The target is a bacterial DUF1499 domain-containing protein, possibly a single domain of it: MKRLFLASLASLLTGCAGTRPATLGAHDGRLAPCPSTPNCVCSQGASADHHIEPLRYQGNPTDARERLLAALRAMRGARIITSEPAYVHAEFTSRLLRFVDDVEFLLTDEGLIHVRSASRIGRSDFGVNRKRIEAVRSAFEGG

The starting binder is a nanobody, numbered sequentially along its chain: EVQLVESGGGLVQAGGSLRLSCVASGINIRYDFIAWYRQPPGNERDWVATIVGTKIEYADSVKGRFTVSRDNAKNTLYLQMNSLEPEDTATYYCWDGFDDIWGQGTLVTVSS

Backbone model:
């Protein structure tokens, strides 16, 4: 009973926070498409309900990546998980520790950074994923 | 650690104006998702306005009458309320949408 209860509680907490989805990463120059649930936005190939504009930068992608990392570090609740020359993944965790959003960035040589922001669990994010990308855009492009 | 403190509420006559403030600590409002809500007496909390980055959105009921602005140096969000009507009577709250944190609210009463 105690061992089963602890396992169930841990699974519930992991279930609420979610596990890192298998979709993470860039594959053939693309981020994963959004699922049908309204808790995801992406800049590549998205339907209107999921679409969000990529970030824009001038100059070389290495400097753009460093600016992106600085912007993410300035934002509350962000943790950088993967940092590669053309790909960045950050987790954003709410103060209540109920939900984790995965935010991914794919830098192109064309002055764009494609984005995907998705909740791991749940059905609705109350617009949080879209709002998070707009906050990142403000920190990255406006700064 | 994160706190939002509203102020500037009070009694005002219909047609009048009032400016509310939301002072934030523990977050940088420049890079955050912040909103104004209001709760009329005996009613549910209603969305009023949202600011994130440079994007501001308003509820239809307040559009053209209310204006949100931000002072990044003071880490303060403002709600300028003009052409107030008795139905604007409510407790007004500031809300951080990333962490679901509310201020304590400030009461606005609009007399006819």
């Amino acid at each position: 009973m105690k061992r089963l209860f602890l396992a169930s509680l841990a699974s519930l907490l992991t279930g609420c926070a979610g596990t890192r989805p298998a979709t993470l990463g860039a594959h053939d120059g693309r981020l994963a498409p959004c699922p049908s649930t309204p808790n995801c936005v992406c800049s590549q190939g998205a339907s209107a309900d999921h679409h969000i504009e990529p970030l824009r930068y001038q100059g070389n992608p290495t400097d753009a990546r460093e600016r992106l990392l600085a912007a993410l570090r300035a934002m509350r609740g962000a943790r950088i998980i993967t940092s590669e020359p053309a790909y960045v993944h950050a987790e954003f965790t709410s103060r209540l520790l109920r939900f984790v959003d995965d935010v991914e960035f794919l830098l192109t040589d064309e002055g764009l950074i494609h984005v995907r922001s998705a909740s791991r669990i749940g059905r609705s994010d109350f617009g949080v994923n879209r709002k998070r990308i707009e906050a990142v855009r403000s920190a990255f492009e406006g700064g | 650690e994160v706190q939002l403190v509203e102020s500037g509420g009070g009694l005002v006559q219909a047609g009048g104006s009032l400016r509310l403030s939301c002072v934030a600590s523990g977050i940088n409002i420049r890079y955050d998702f912040i909103a104004w809500y209001r709760q009329p007496p005996g009613n549910e909390r209603d969305w009023v306005a949202t600011i994130v980055g440079t994007k501001i959105e308003y509820a239809d009921s307040v559009k053209g009458r209310f204006t949100v602005s931000r002072d990044n140096a003071k880490n303060t969000l403002y709600l300028q309320m003009n052409s107030l009507e008795p139905e604007d009577t409510a407790t007004y709250y500031c809300w951080d949408g990333f962490d679901d944190i509310w201020g304590q609210g400030t009461l606005v009463t609009v007399s006819s």

All structures here, and every gain, loss or lack of change, are computed predictions rather than measurements.

With F33W, in the binder's CDR1, the modelled interface improves. Phe33 rests against Val128 and Lys131 on a target helix, and Trp33 keeps the same partners. The larger ring probably covers more of the valine and the hydrocarbon stem of the lysine. This mutant becomes the baseline.

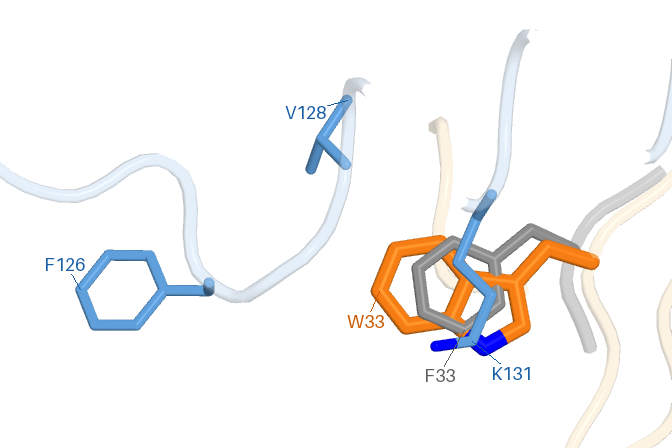
F33W beside target Phe126, Val128 and Lys131, with the old side chain gray, the new one orange and target residues blue. These views use one predicted model apiece and draw its polar contacts as dashes; the text goes by what most predictions agree on, which may be fewer bonds.

N28T, also in CDR1, leaves the modelled interface essentially unchanged. Neither Asn28 nor Thr28 makes a lasting contact with the target. Binder Tyr31 picks up target Met75, but to no clear benefit, and the baseline stays as it is.

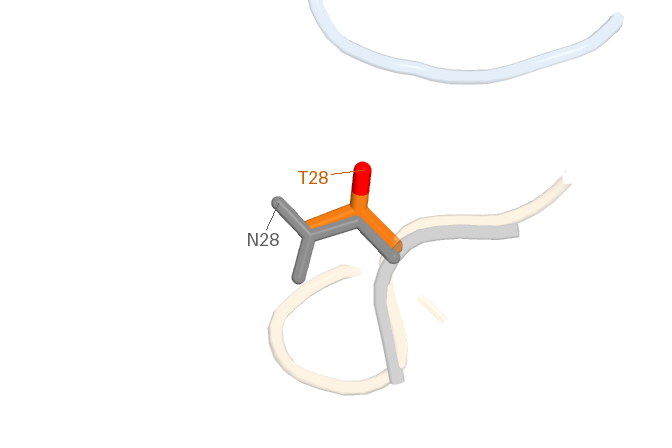
N28T, with no target residue near enough to be drawn.

The modelled interface improves with N28T+T54Y+D100P. In CDR2, Thr54 has no stable partner, whereas Tyr54 reaches target Ser138 and hydrogen-bonds to the backbone of Gly142. Thr28 remains out of contact, and Pro100 in CDR3 gives up the faint touch of Asp100 on target Leu96. The tyrosine is a plausible source of the gain, but it is not tested alone. All three replacements enter the baseline.

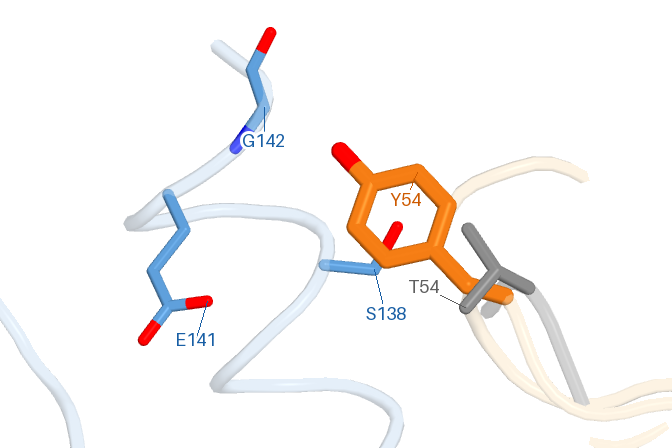
T54Y with target Ser138, Glu141 and Gly142.

Under Y31D the modelled interface deteriorates sharply. Tyr31 in CDR1 lies against target Ala74, Met75 and Ala139, while the Asp31 mutant cannot be placed reliably on the target. A short, charged side chain is probably a poor cover for this nonpolar patch, and Tyr31 stays.

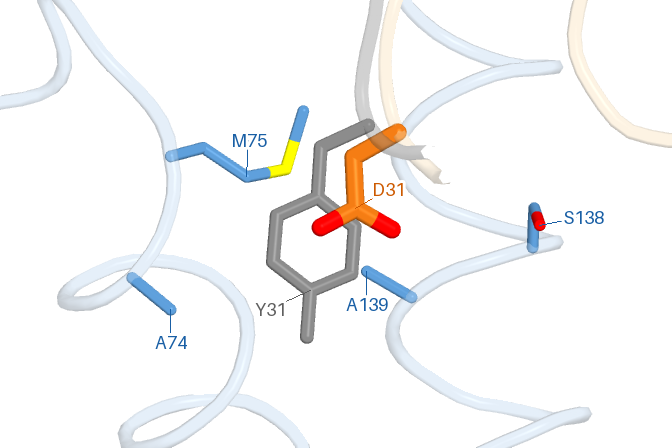
Y31D overlaid on the baseline pose, near target Ala74, Met75, Ser138 and Ala139.

D99E, in CDR3, has no appreciable effect on the modelled interface. The longer Glu99 preserves the salt bridge to target Arg76 but loses the packing of Asp99 against Arg95. Elsewhere, binder Arg30 comes to touch target Gly142. The baseline keeps Asp99.

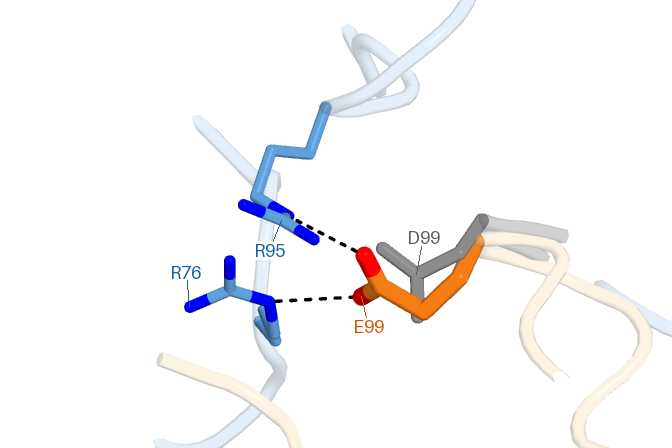
D99E with target Arg76 and Arg95.

F98P makes the modelled interface deteriorate severely. Phe98 in CDR3 nestles among Val128, Lys131, Arg132 and Ala135 of the target helix, and with proline no dependable binding mode emerges. Proline both removes the aromatic ring and constrains the loop backbone, either of which could be responsible. The mutant is dropped.

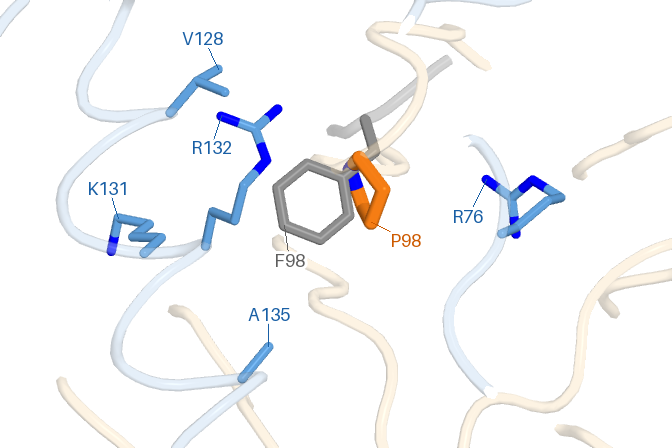
F98P with target Arg76, Val128, Lys131, Arg132 and Ala135.

For G53Q, in CDR2, the modelled interface deteriorates greatly. Gly53 just grazes target Glu134 and Ser138, yet the glutamine mutant has no credible placement. There may be little room for a side chain so near the helix, so the slight contact understates the position's importance. Gly53 is retained.

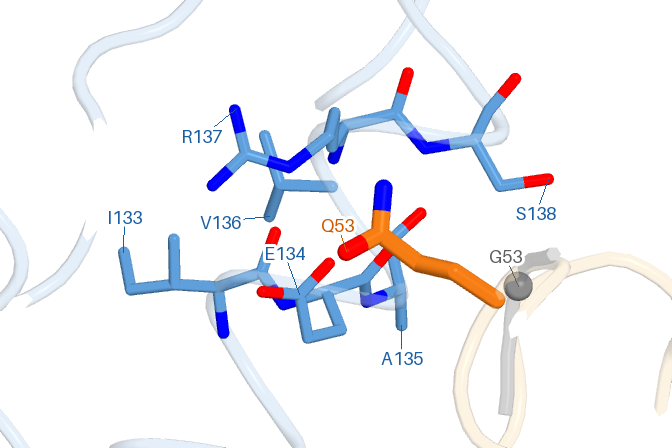
G53Q overlaid on the baseline pose, beside target residues Ile133 to Ser138.

With G53P, too, the modelled interface deteriorates heavily. The light contact with target Glu134 and Ser138 gives way to an uncertain pose. Proline adds bulk and forbids many backbone angles open to glycine, so crowding and loop shape are both possible causes. The baseline is unchanged.

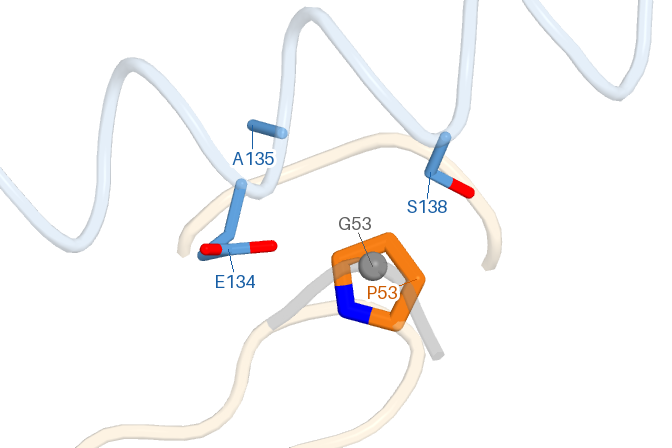
G53P with target Glu134, Ala135 and Ser138.

I34M, in CDR1, improves the modelled interface. Neither side chain is in regular contact with the target, but the binder shifts its position. Binder Asp32 gains a salt bridge to target Arg76, Val2 meets Arg95, and Tyr31 trades Ala74 for Ser138, while binder Lys55 leaves Glu134. The effect appears indirect, perhaps arising from repacking beneath the loops. Met34 joins the baseline.

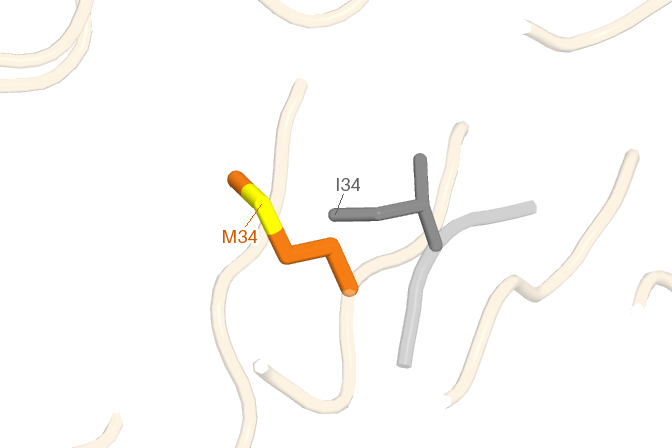
I34M, with no target residue within drawing range.

The modelled interface deteriorates drastically with D96P. Binder Asp96 in CDR3 forms a salt bridge with target Arg76, and the proline mutant yields no trustworthy complex. Losing the charge probably matters, although proline may also distort the base of the loop. Asp96 remains.

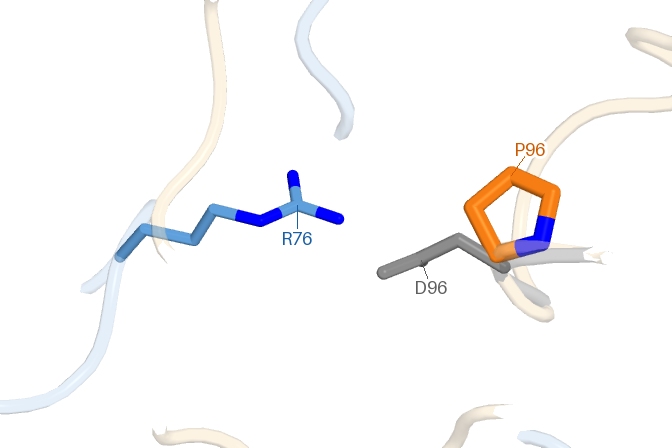
D96P overlaid on the baseline pose, with target Arg76.

G53S causes the modelled interface to deteriorate markedly. Where Gly53 only brushes target Ser138, Ser53 hydrogen-bonds to it, but the bond from the backbone of binder Tyr54 to that same serine is lost. Even a small side chain seems to disturb the loop's fit, and the new bond does not compensate. The replacement is discarded.

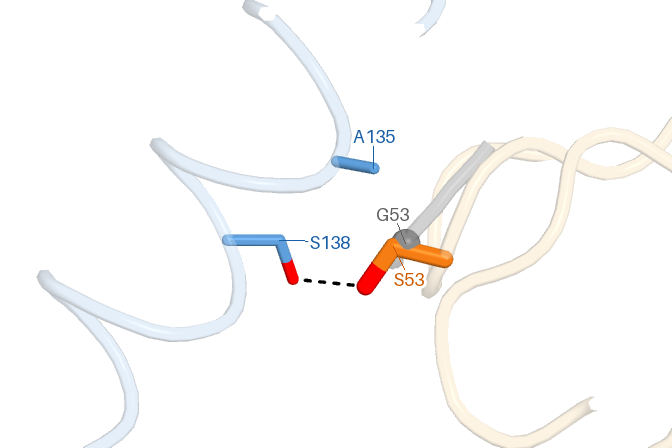
G53S with target Ala135 and Ser138.

With G53I, the modelled interface again deteriorates by a wide margin. The glancing contact with target Ser138 is replaced by no reliable arrangement at all. A branched hydrophobic side chain seems no easier to accommodate than a polar one, and the baseline keeps its glycine.

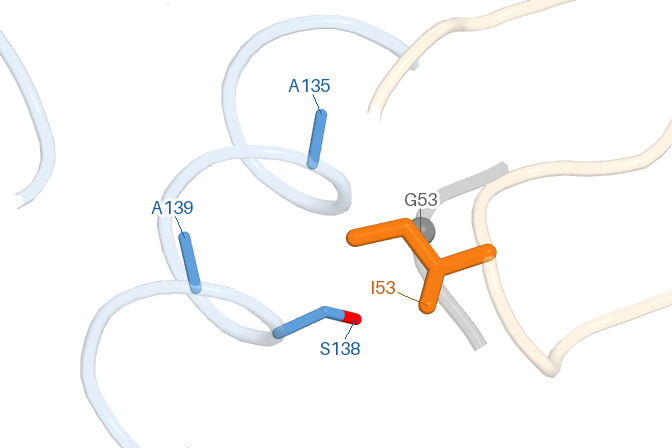
G53I with target Ala135, Ser138 and Ala139.

Under F98H, the modelled interface deteriorates steeply. Phe98 sits against target Val128, Lys131, Arg132 and Ala135, whereas the histidine mutant finds no convincing pose. Histidine is aromatic but smaller and more polar, which probably suits this bed of hydrocarbon groups poorly. Phe98 stays.

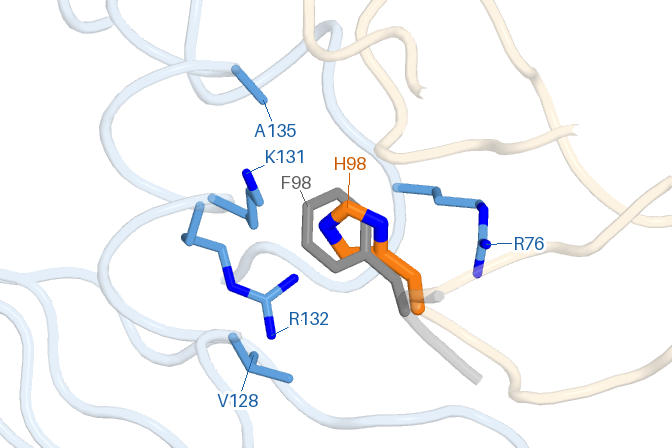
F98H overlaid on the baseline pose, with target Arg76, Val128, Lys131, Arg132 and Ala135.

G53L is another mutant whose modelled interface deteriorates sharply, and it is set aside. Glycine lies just within reach of target Ser138, while leucine leaves the binder's placement unresolved. Since glutamine, proline, serine and isoleucine also do badly, the position likely needs glycine's minimal size, its backbone freedom, or both.

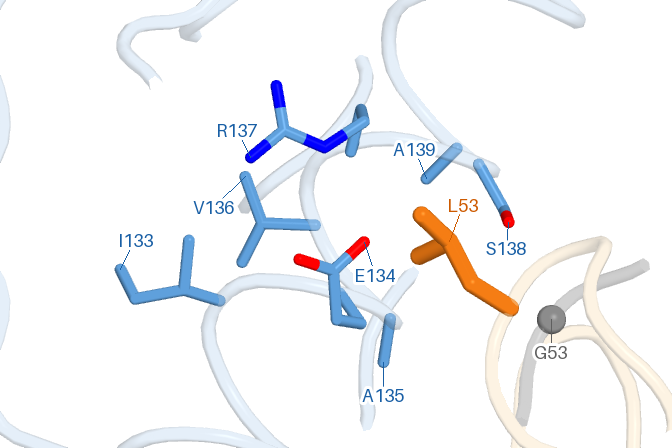
G53L overlaid on the baseline pose, beside target residues Ile133 to Ala139.

The modelled interface deteriorates severely with F98L. The packing of Phe98 on target Val128, Lys131, Arg132 and Ala135 has no dependable counterpart in the mutant, which is not kept. Hydrophobicity alone appears insufficient: taken with proline and histidine, leucine suggests that this site needs a broad, flat, nonpolar ring.

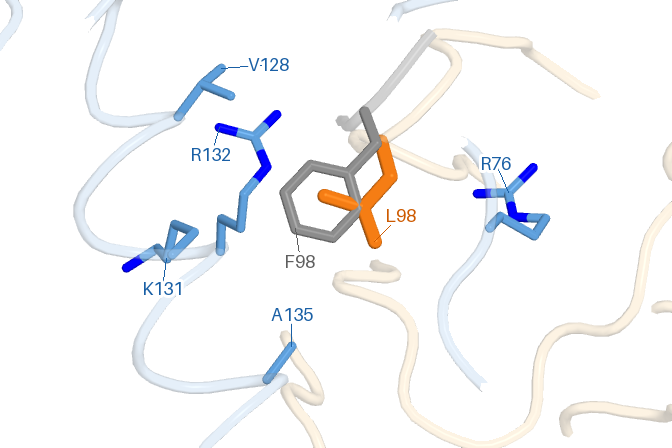
F98L with target Arg76, Val128, Lys131, Arg132 and Ala135.

V52A, in CDR2, makes the modelled interface deteriorate greatly. Val52 touches target Lys131, Glu134 and Ala135, but alanine reaches only Lys131. Binder Tyr31 gains Ala135, Lys55 regains Glu134 and Glu57 forms a salt bridge with Lys131, yet these apparently cannot make up for the lost packing. Val52 is retained.

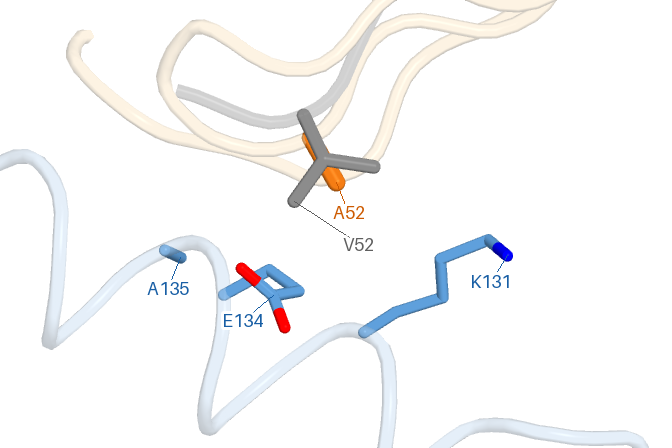
V52A with target Lys131, Glu134 and Ala135.

With V52F the modelled interface likewise deteriorates heavily. Phe52 keeps target Lys131 and Glu134 but loses Ala135. Binder Tyr54 gains Glu141 while losing its backbone bond to Ser138, Phe98 leaves Val128, and Asp99 no longer bonds to the backbone of Leu96. The ring probably displaces its neighbours, so valine seems about the size this spot accepts. The baseline stands.

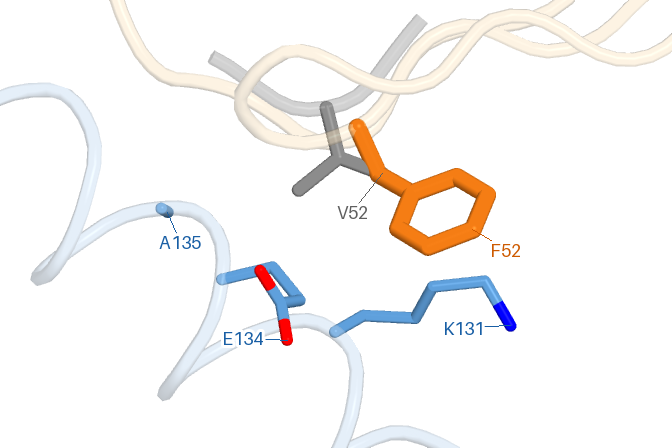
V52F with target Lys131, Glu134 and Ala135.

D99E, made now on the baseline carrying Met34, improves the modelled interface. Like Asp99, Glu99 forms a salt bridge with target Arg76, hydrogen-bonds to the backbone of Arg95 and Leu96, and lies against Arg95. Binder Val2 additionally meets Leu96, and Ile27 meets Arg95. This replacement was neutral earlier, so the shifted pose may accommodate the longer side chain better. Glu99 is carried forward.

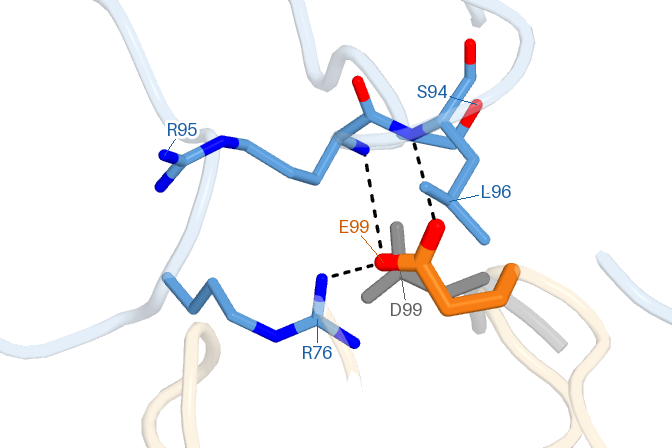
D99E with target Arg76, Ser94, Arg95 and Leu96.

The best design is therefore N28T+F33W+I34M+T54Y+D99E+D100P, whose modelled interface is confidently predicted and greatly improved over the start: EVQLVESGGGLVQAGGSLRLSCVASGITIRYDWMAWYRQPPGNERDWVATIVGYKIEYADSVKGRFTVSRDNAKNTLYLQMNSLEPEDTATYYCWDGFEPIWGQGTLVTVSS

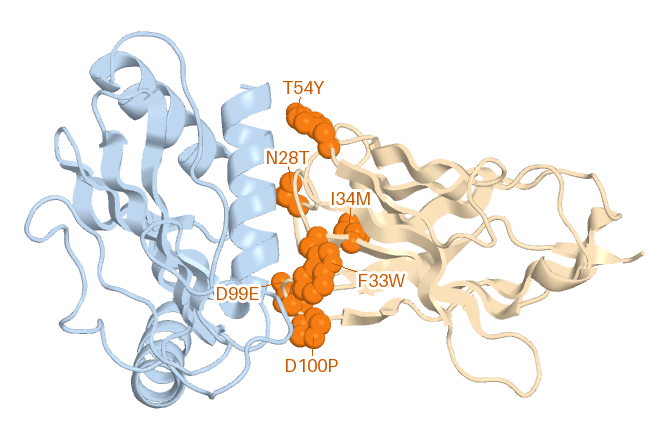
The whole final complex, with the target pale blue, the binder pale orange and side chains that differ from the start as orange spheres.

Against this target, the predictions favor close nonpolar packing along the helix from Val128 to Ala139. The binder supplies it with phenylalanine at 98, tryptophan at 33 and a medium-sized valine at 52, while Tyr31 spans target Met75, Ser138 and Ala139. Glycine at 53 appears to let CDR2 lie close, with Tyr54 against target Ser138.

On the neighbouring target loops, the predictions favor acidic side chains around Arg76, provided by binder Asp32, Asp96 and Glu99. Glu99 also bonds to the backbone of target Arg95 and Leu96, and binder Val2, Ile27 and Ile101 add nonpolar cover to that loop. The backbones of binder Gly26 and Thr28 bond to Arg95 and Arg76, respectively. Methionine at 34 is favored despite making no direct contact.

The predictions argue against adding a side chain at binder position 53, shrinking or enlarging Val52, giving up the phenyl ring at 98, placing aspartate at 31 or putting proline at 96. In these models, a new hydrogen bond or salt bridge does not make up for a disturbed fit against the helix.